A glutamine stands on a helix of the target, a polar side chain flanked by the aromatic rings of a tyrosine and a phenylalanine. The target is an HPr family phosphocarrier protein from Candidatus Borkfalkia, and the binder placed over this patch is a nanobody of 126 residues.

Target sequence: MDKATFVYQKDTYNAYDAQRIVFEASKYKSEIIFEDGSKRGNAKSIIGLLSMKFLKGDEYTVRAEGPDSRAASRAIADFVSKL

Starting nanobody: QVQLQESGGGLVQPGSSLRLSCAASGFTFSDHPMHWVRQAPGKGPEWVSIISGSGDRTNYATSVKGRFSISRDNPSKTLYLQMNSLRPEDSAVYYCARLNEDLPVISDNIWAFIYRGQGTQVTVSS

This is the structural model for those sequences.
Amino acid sequence: MDKATFVYQKDTYNAYDAQRIVFEASKYKSEIIFEDGSKRGNAKSIIGLLSMKFLKGDEYTVRAEGPDSRAASRAIADFVSKL
Amino acid sequence: QVQLQESGGGLVQPGSSLRLSCAASGFTFSDHPMHWVRQAPGKGPEWVSIISGSGDRTNYATSVKGRFSISRDNPSKTLYLQMNSLRPEDSAVYYCARLNEDLPVISDNIWAFIYRGQGTQVTVSS
């Protein structure tokens, strides 16, 4: 299991952004979960991502479990921070 | 106006196959990723699959991966879901969906972000 953190930097988090995250997360074999305290969202599920409410300036954790978990956690954290 | 119309559902036995279709109009179909979402009675919506605008990238919920195949035909503005090895737990109303991409994600109601049709009922009964 591997973790990375990011600060969300975009002014808005919209449904277009959620779809981009799903496609990026789908490149990895690992399970990928966003965490915000007790709230969790599966990065490969559009419903999971629509349940996350990323806010500019807030810090989030990407948790990954699987054969490529270190690359996945780092890549997804970087991708979302640069939307 | 965005319009989506699902068809191809039915009552089948476990292990059967079905192919769902969705006719799209009122938007540039090839510019938008498309989704299948299903909902069984008394349950929340469950995402099934996504396909990119060009059709070159797809993904599936774990519960259907290996059994379902999403595809699209952009010239005819049609989305498909091939469902193989159907199980009773696949029983649901299936919706063809496009997201309202510009809406900020500030609501807990995921249906607020989704253009969909009336749905097509799939029932898998032993």
């Amino acid at each position: 299991m591997d973790k990375a953190t990011f600060v969300y930097q975009k002014d808005t988090y919209n449904a277009y952004d959620a779809q981009r995250i799903v496609f990026e997360a789908s490149k990895y074999k690992s399970e990928i979960i966003f965490e915000d305290g007790s709230k969790r969202g599966n990065a490969k599920s559009i419903i999971g991502l629509l349940s996350m409410k990323f806010l500019k300036g807030d810090e989030y954790t990407v948790r990954a479990e699987g054969p490529d978990s270190r690359a996945a956690s780092r890549a997804i954290a970087d991708f979302v921070s640069k939307l | 106006q965005v319009q989506l119309q699902e068809s191809g559902g039915g009552l089948v036995q476990p292990g059967s196959s079905l192919r769902l279709s969705c006719a799209a109009s009122g938007f540039t179909f090839s510019d938008h990723p498309m989704h299948w979402v299903r909902q069984a009675p008394g349950k929340g919506p469950e995402w099934v699959s996504i396909i990119s605008g060009s059709g070159d990238r797809t993904n599936y919920a774990t519960s259907v991966k290996g059994r379902f195949s999403i595809s699209r035909d952009n010239p005819s503005k049609t989305l498909y879901l091939q469902m193989n090895s159907l199980r009773p737990e696949d029983s649901a109303v299936y919706y063809c969906a496009r997201l309202n991409e510009d809406l900020p994600v500030i609501s807990d109601n995921i249906w607020a972000f989704i253009y969909r049709g009336q749905g097509t009922q799939v029932t898998v009964s032993s």

Every structure and outcome here reflects a computed view of the interface, not a laboratory measurement. Residues are numbered sequentially along each chain, not by an antibody scheme.

At the start, the binder's CDR1 loop meets that glutamine, target Gln19, while CDR2 covers target Phe23. Framework Trp47 lies against target Ser45, Ile46 and Ile47, and CDR3 forms backbone hydrogen bonds with target Tyr13, Ala15 and Tyr16. Each step mutates the reference, meaning the best design so far, and is judged against it.

The first step changes histidine 35 to tyrosine in CDR1 and leucine 103 to valine in CDR3. His35 hydrogen-bonds to target Gln19 and touches Ile46, while Leu103 bonds through its backbone to target Ala15. The double variant, modelled in complex with the target, is seemingly a stronger binder and becomes the reference. Both new residues keep these contacts, and binder Val37, Trp47 and Ile114 gain contacts with target Ile47, Lys44 and Leu50, respectively. The interface may be seated more closely, but neither mutation can take the credit alone.

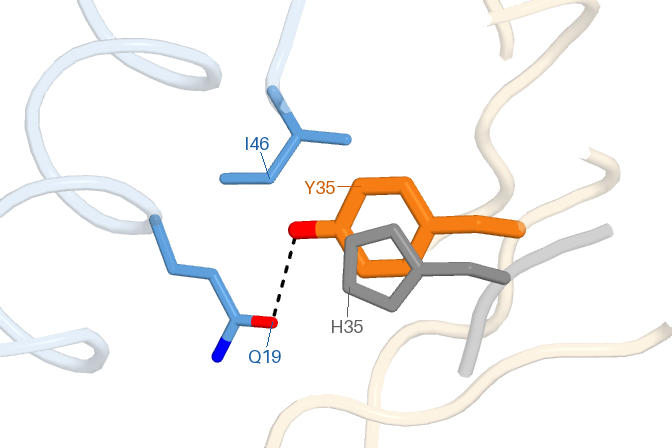
Histidine 35 to tyrosine, with the old side chain gray, the new one orange, and target Gln19 and Ile46 blue. Only one of the repeated predictions is pictured each time, with dashes for its possible hydrogen bonds; the discussion ignores those that don't recur across predictions.

The next mutation is leucine 99 to valine in CDR3, where the leucine rests against target Ala15, Gln19 and Ile46. For this variant, the predicted affinity improves, and it is carried forward. Val99 still meets target Gln19 and Ile46 but not Ala15, and binder Glu101 loses its hydrogen bond to target Gln19. These losses do not explain the gain.

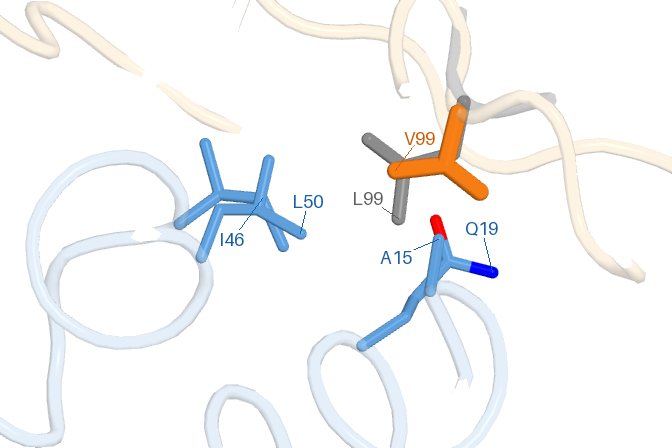
Leucine 99 to valine, among target Ala15, Gln19, Ile46 and Leu50.

Isoleucine 106 to tryptophan alters a CDR3 residue that only grazes target Lys53. All told, the variant is predicted to bind much more weakly, and the reference stands. Tryptophan grazes the same lysine, and binder Glu101 regains its bond to target Gln19. The contacts offer no clear cause, though the bulky ring may disturb the loop.

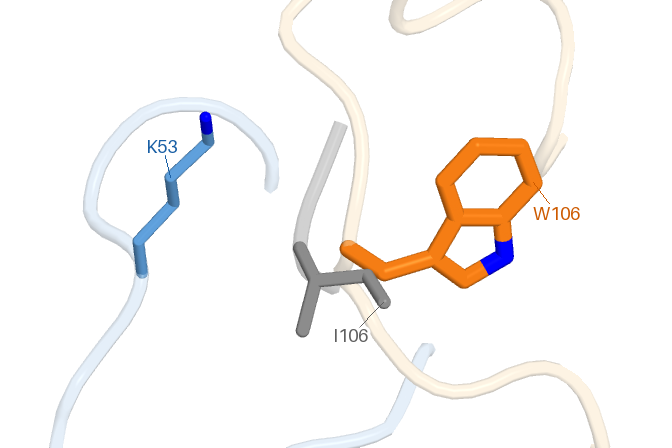
Isoleucine 106 to tryptophan, beside target Lys53.

Isoleucine 110 to valine shortens a CDR3 side chain lying against target Leu50. Modelled in the complex, the variant seems no different as a binder, so Ile110 stays. Valine touches target Leu50 and Ser51, and binder Pro45 reaches target Ile47. A smaller branched hydrocarbon apparently serves equally well.

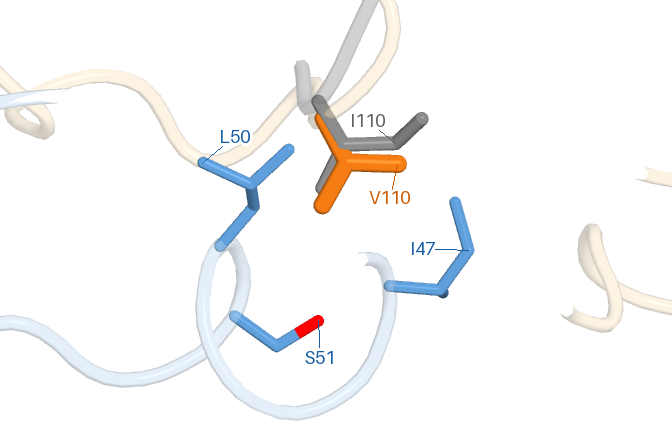
Isoleucine 110 to valine, with target Ile47, Leu50 and Ser51.

Target Leu50 also contacts the CDR3 residue changed in the next step, isoleucine 114 to asparagine. The computed affinity declines sharply, and the mutation is dropped. Asn114 scarcely reaches the leucine. Although binder Ile50 and Val99 pick up contacts, binder Tyr35 loses its hold on target Gln19, and binder Glu101 its backbone bond to target Tyr16. A polar amide probably makes a poor partner for leucine, with effects that spread across the site.

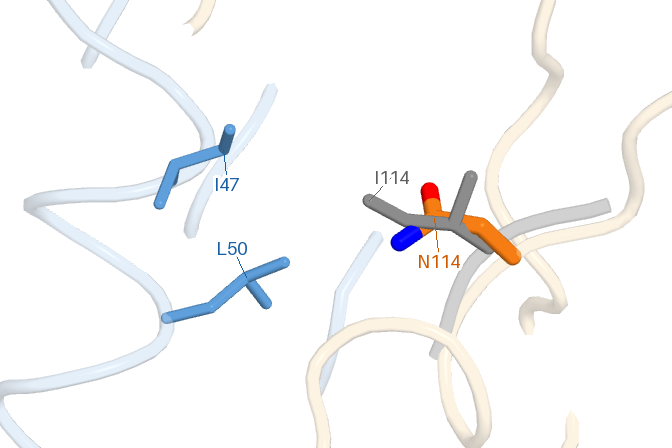
Isoleucine 114 to asparagine, near target Ile47 and Leu50.

In CDR2, isoleucine 50 to leucine moves the branch point of a side chain that meets target Phe23. Overall, the variant is expected to bind more strongly, and it becomes the reference. The new leucine keeps that contact, while binder Tyr35 now touches the same ring and binder Ser52 no longer does. Since the two side chains are isomers, shape is a likelier cause than hydrophobicity.

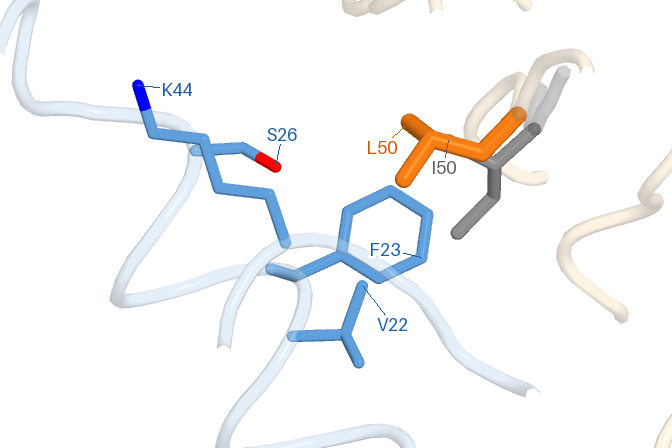
Isoleucine 50 to leucine, with target Val22, Phe23, Ser26 and Lys44.

The following step pairs leucine 50 to isoleucine with glutamate 101 to proline. Binder Leu50 contacts target Phe23, and Glu101 in CDR3 lies against target Tyr16 and bonds to its backbone. The modelled variant appears a much weaker binder and is set aside. Both positions keep their contacts, but binder Ser52 replaces Tyr35 at target Phe23, and binder Asn59 loses its packing against target Ser26. Undoing the previous gain plausibly costs something, and proline's rigidity may add to it, although its share is not isolated.

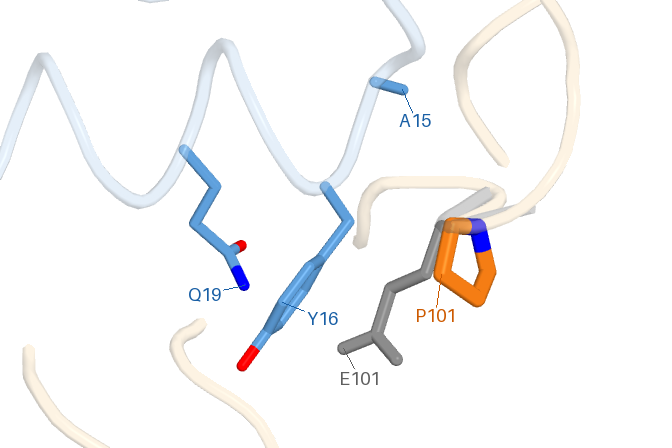
Glutamate 101 to proline, alongside target Ala15, Tyr16 and Gln19.

Valine 105 to tyrosine enlarges a CDR3 residue that nestles among target Tyr13, Asn14 and Leu50 and shares a backbone hydrogen bond with Tyr13. For this variant, the predicted affinity declines, so Val105 is retained. Tyrosine still touches target Tyr13 and Leu50 and bonds to the latter's backbone, but the backbone bonds of binder residues 101, 103 and 105 disappear. The ring seems to lever the loop out of register, a cost its new bond does not repay.

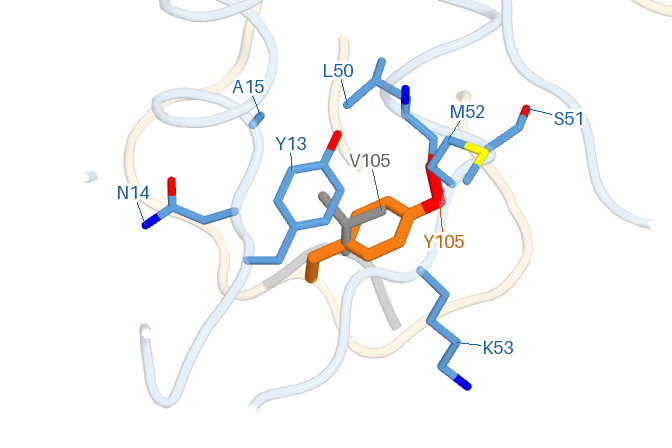
Valine 105 to tyrosine, with target Tyr13 to Ala15 and Leu50 to Lys53.

Glutamate 101 to asparagine removes a charge from the residue paired with target Tyr16. All told, the variant is predicted to bind no differently, and the reference is unchanged. Asn101 preserves both the packing and the backbone bond, which suggests that the carboxylate contributes little.

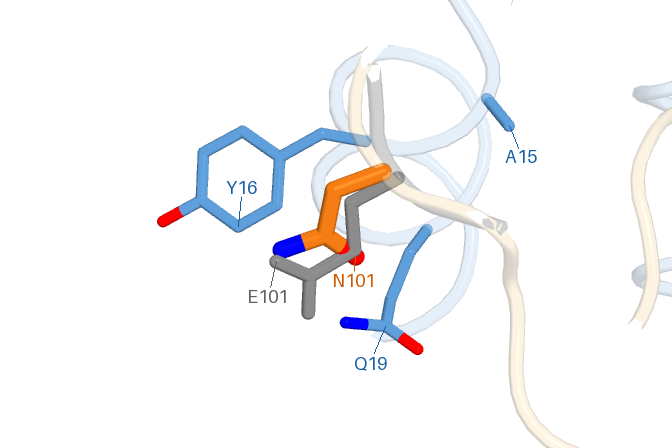
Glutamate 101 to asparagine, near target Ala15, Tyr16 and Gln19.

Proline 33 to histidine comes together with isoleucine 106 to aspartate. Pro33 in CDR1 sits against target Gln19 and Phe23, whereas Ile106 only brushes target Lys53. In the modelled complex, the variant seems about as strong a binder as the reference, and neither mutation is kept. His33 has the same partners, and Asp106 makes no lasting contact. Both changes may be tolerated, although opposing effects could cancel.

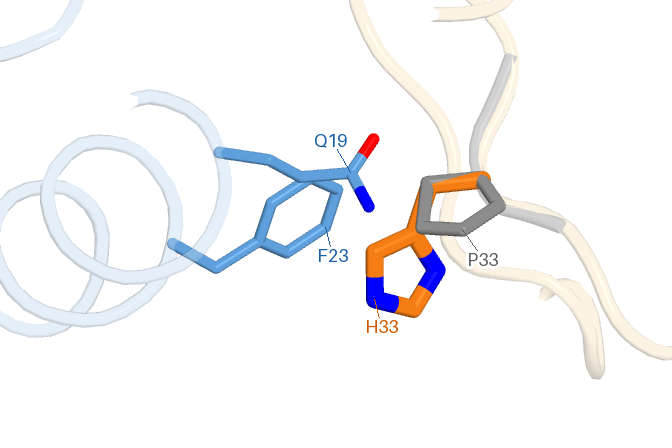
Proline 33 to histidine, beside target Gln19 and Phe23.

Valine 99 to aspartate changes a side chain in contact with target Gln19 and Ile46. The computed affinity falls steeply, and Val99 stays. The prediction yields no reliable arrangement of the complex, so new contacts cannot be assigned. Burying a charge beside the target's isoleucine is a likely penalty.

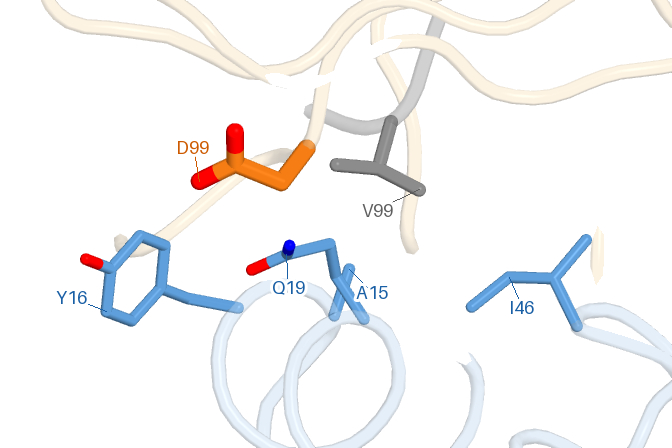
Valine 99 to aspartate, with target Ala15, Tyr16, Gln19 and Ile46.

Isoleucine 110 to histidine returns to a contact with target Leu50. On balance, the variant is expected to bind more weakly and is not adopted. Histidine reaches target Ile47 and Ser51 as well as Leu50, but its polar ring probably suits this largely hydrophobic surface less well than isoleucine or valine does. Touching more of the target need not help.

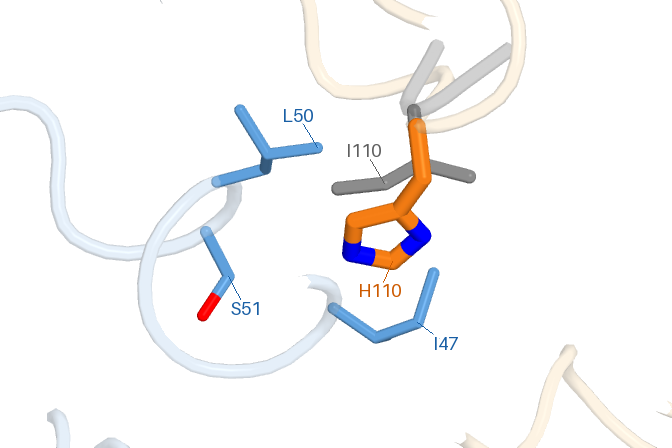
Isoleucine 110 to histidine, among target Ile47, Leu50 and Ser51.

Another CDR3 step combines aspartate 102 to alanine with isoleucine 106 to leucine. The old residues make only glancing contact with target Asn14 and Lys53, respectively. Modelled with the target, the variant is seemingly no different as a binder, and the reference stands. The new contacts are just as faint, as one would expect at the rim of an interface.

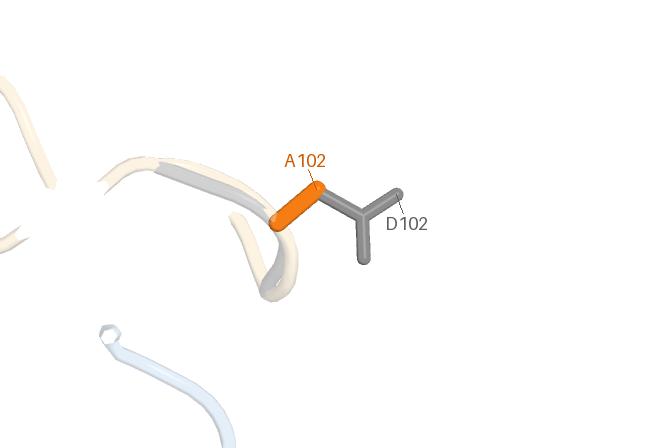
Aspartate 102 to alanine, with no target residue close enough to be drawn.

Tyrosine 35 to valine is coupled with valine 105 to leucine. Binder Tyr35 hydrogen-bonds to target Gln19 and lies against Gln19, Phe23 and Ile46, while binder Val105 sits among target Tyr13, Asn14 and Leu50. For this variant, the predicted affinity declines sharply, and both mutations are discarded. The modelled complex is too uncertain for its contacts to be read. Valine lacks the reach and hydroxyl of tyrosine, and leucine may crowd CDR3, but the two effects cannot be separated.

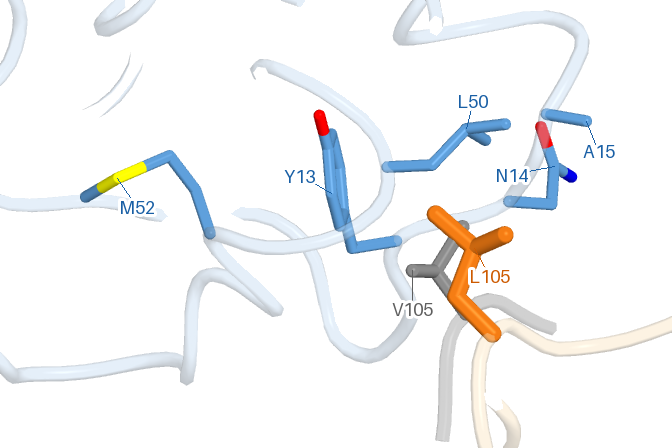
Valine 105 to leucine, with target Tyr13, Asn14, Ala15, Leu50 and Met52.

Arginine 57 to leucine replaces a CDR2 residue whose positive charge lies near that of target Lys27. All told, the variant is predicted to bind about as well, so Arg57 remains. The like-charge pairing is gone, and binder Leu57 and Ser52 both meet target Phe23. Why this brings no gain is unclear, though water may already screen the repulsion.

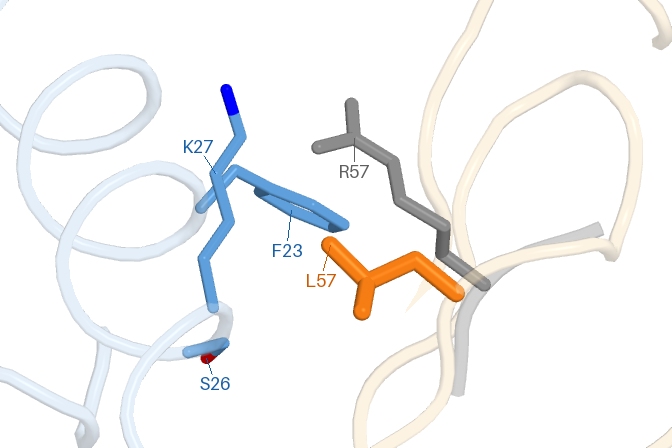
Arginine 57 to leucine, near target Phe23, Ser26 and Lys27.

Tyrosine 35 to leucine, made on its own, changes the residue that spans target Gln19, Phe23 and Ile46. Modelled in the complex, the variant is seemingly a far weaker binder, and Tyr35 is retained. Leucine makes no hydrogen bond and only skims target Ile46. Although CDR2 picks up contacts with target Val22 and Phe23, binder Val37, Asn59 and Val99 lose their packing against target Ile47, Ser26 and Ile46, respectively. Hydrophobicity alone appears insufficient here: histidine and tyrosine both offer a flat ring that can bond to the glutamine, and leucine and valine do not.

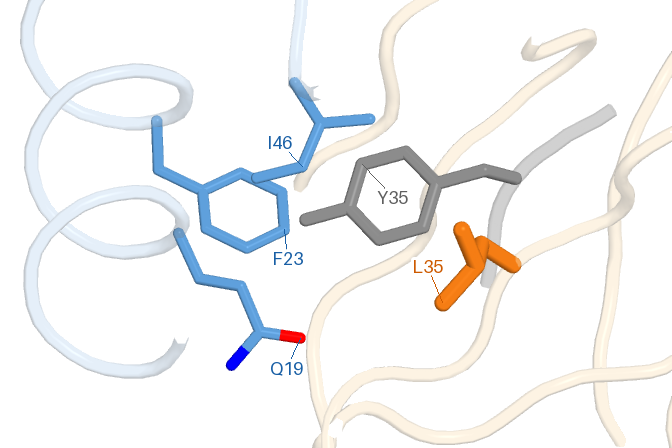
Tyrosine 35 to leucine, among target Gln19, Phe23 and Ile46.

Asparagine 100 to aspartate puts a charge on a CDR3 residue in faint contact with target Ala15. The computed affinity holds steady, and the reference is unchanged. Aspartate touches the alanine just as lightly. Unlike position 99, this one probably lies far enough from the target's surface to accept a charge.

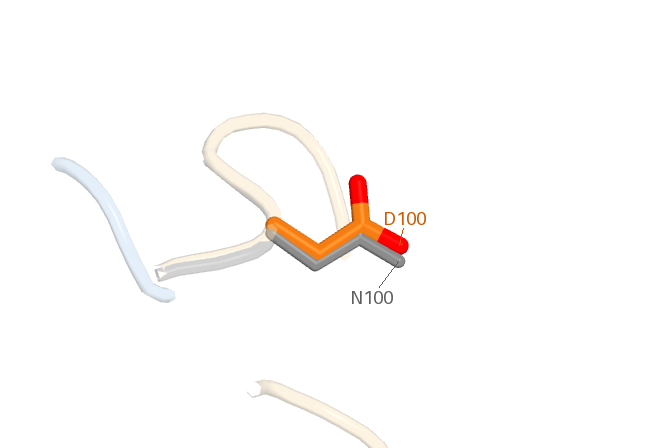
Asparagine 100 to aspartate, with no target residue near enough to be shown.

Valine 99 to leucine restores the starting residue where valine meets target Gln19 and Ile46. Overall, the variant is expected to bind no differently, so Val99 stays. Leucine again reaches target Ala15, binder Glu101 regains its backbone bond to that alanine, and binder Leu50 and Ser52 gain contacts with target Val22 and Phe23, respectively. Valine's earlier advantage may therefore depend on its surroundings, since binder position 50 has changed in the meantime.

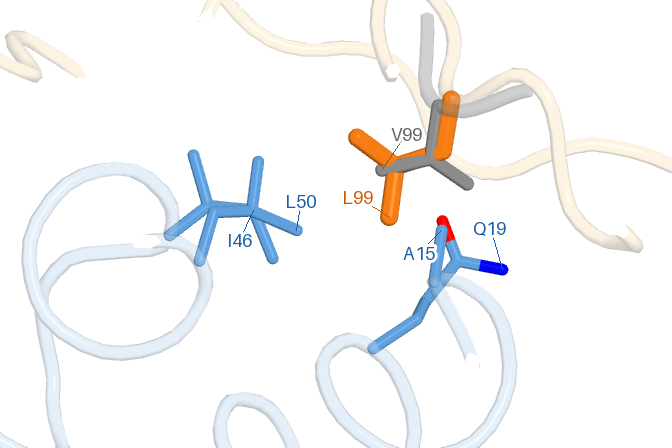
Valine 99 to leucine, with target Ala15, Gln19, Ile46 and Leu50.

The best design overall carries histidine 35 to tyrosine, isoleucine 50 to leucine, leucine 99 to valine and leucine 103 to valine. It is predicted to bind far more strongly than the starting nanobody, and its interface is modelled with confidence.

Final nanobody: QVQLQESGGGLVQPGSSLRLSCAASGFTFSDHPMYWVRQAPGKGPEWVSLISGSGDRTNYATSVKGRFSISRDNPSKTLYLQMNSLRPEDSAVYYCARVNEDVPVISDNIWAFIYRGQGTQVTVSS

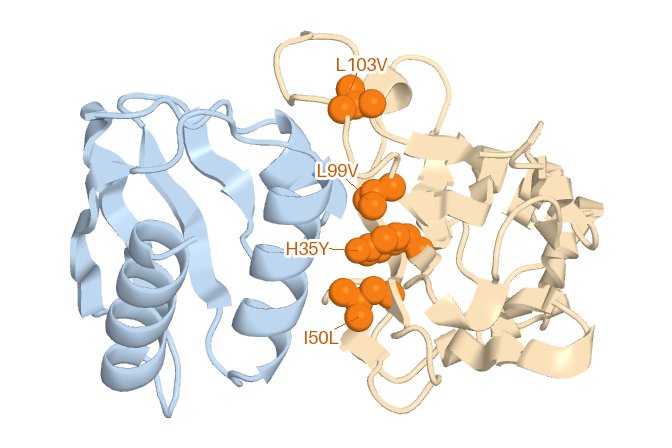
The whole final complex, with the target pale blue, the binder pale orange and the side chains that differ from the start as orange spheres.

Against this target, the predictions favor a hydrogen-bonding ring surrounded by well-fitted hydrophobic side chains. At binder position 35, tyrosine bonds to target Gln19 while reaching Phe23 and Ile46. Leucine is preferred to isoleucine at binder position 50, and position 99 takes valine or leucine. Target Leu50 calls for branched hydrocarbons: isoleucine at binder position 114, isoleucine or valine at 110, and a compact valine at 105. The CDR3 backbone at 101, 103 and 105 should stay paired with target Tyr16, Ala15 and Tyr13. The packing of binder Trp47 and the salt bridge from binder Asp108 to target Lys53 appear in both the starting and final designs, though neither is tested by mutation.

The predictions disfavor an aliphatic residue at binder position 35, a negative charge at 99, polar side chains at 110 and 114, and bulky aromatic rings at 105 and 106. Positions 57, 100 and 102 appear more forgiving, but the changes tried there bring no predicted gain.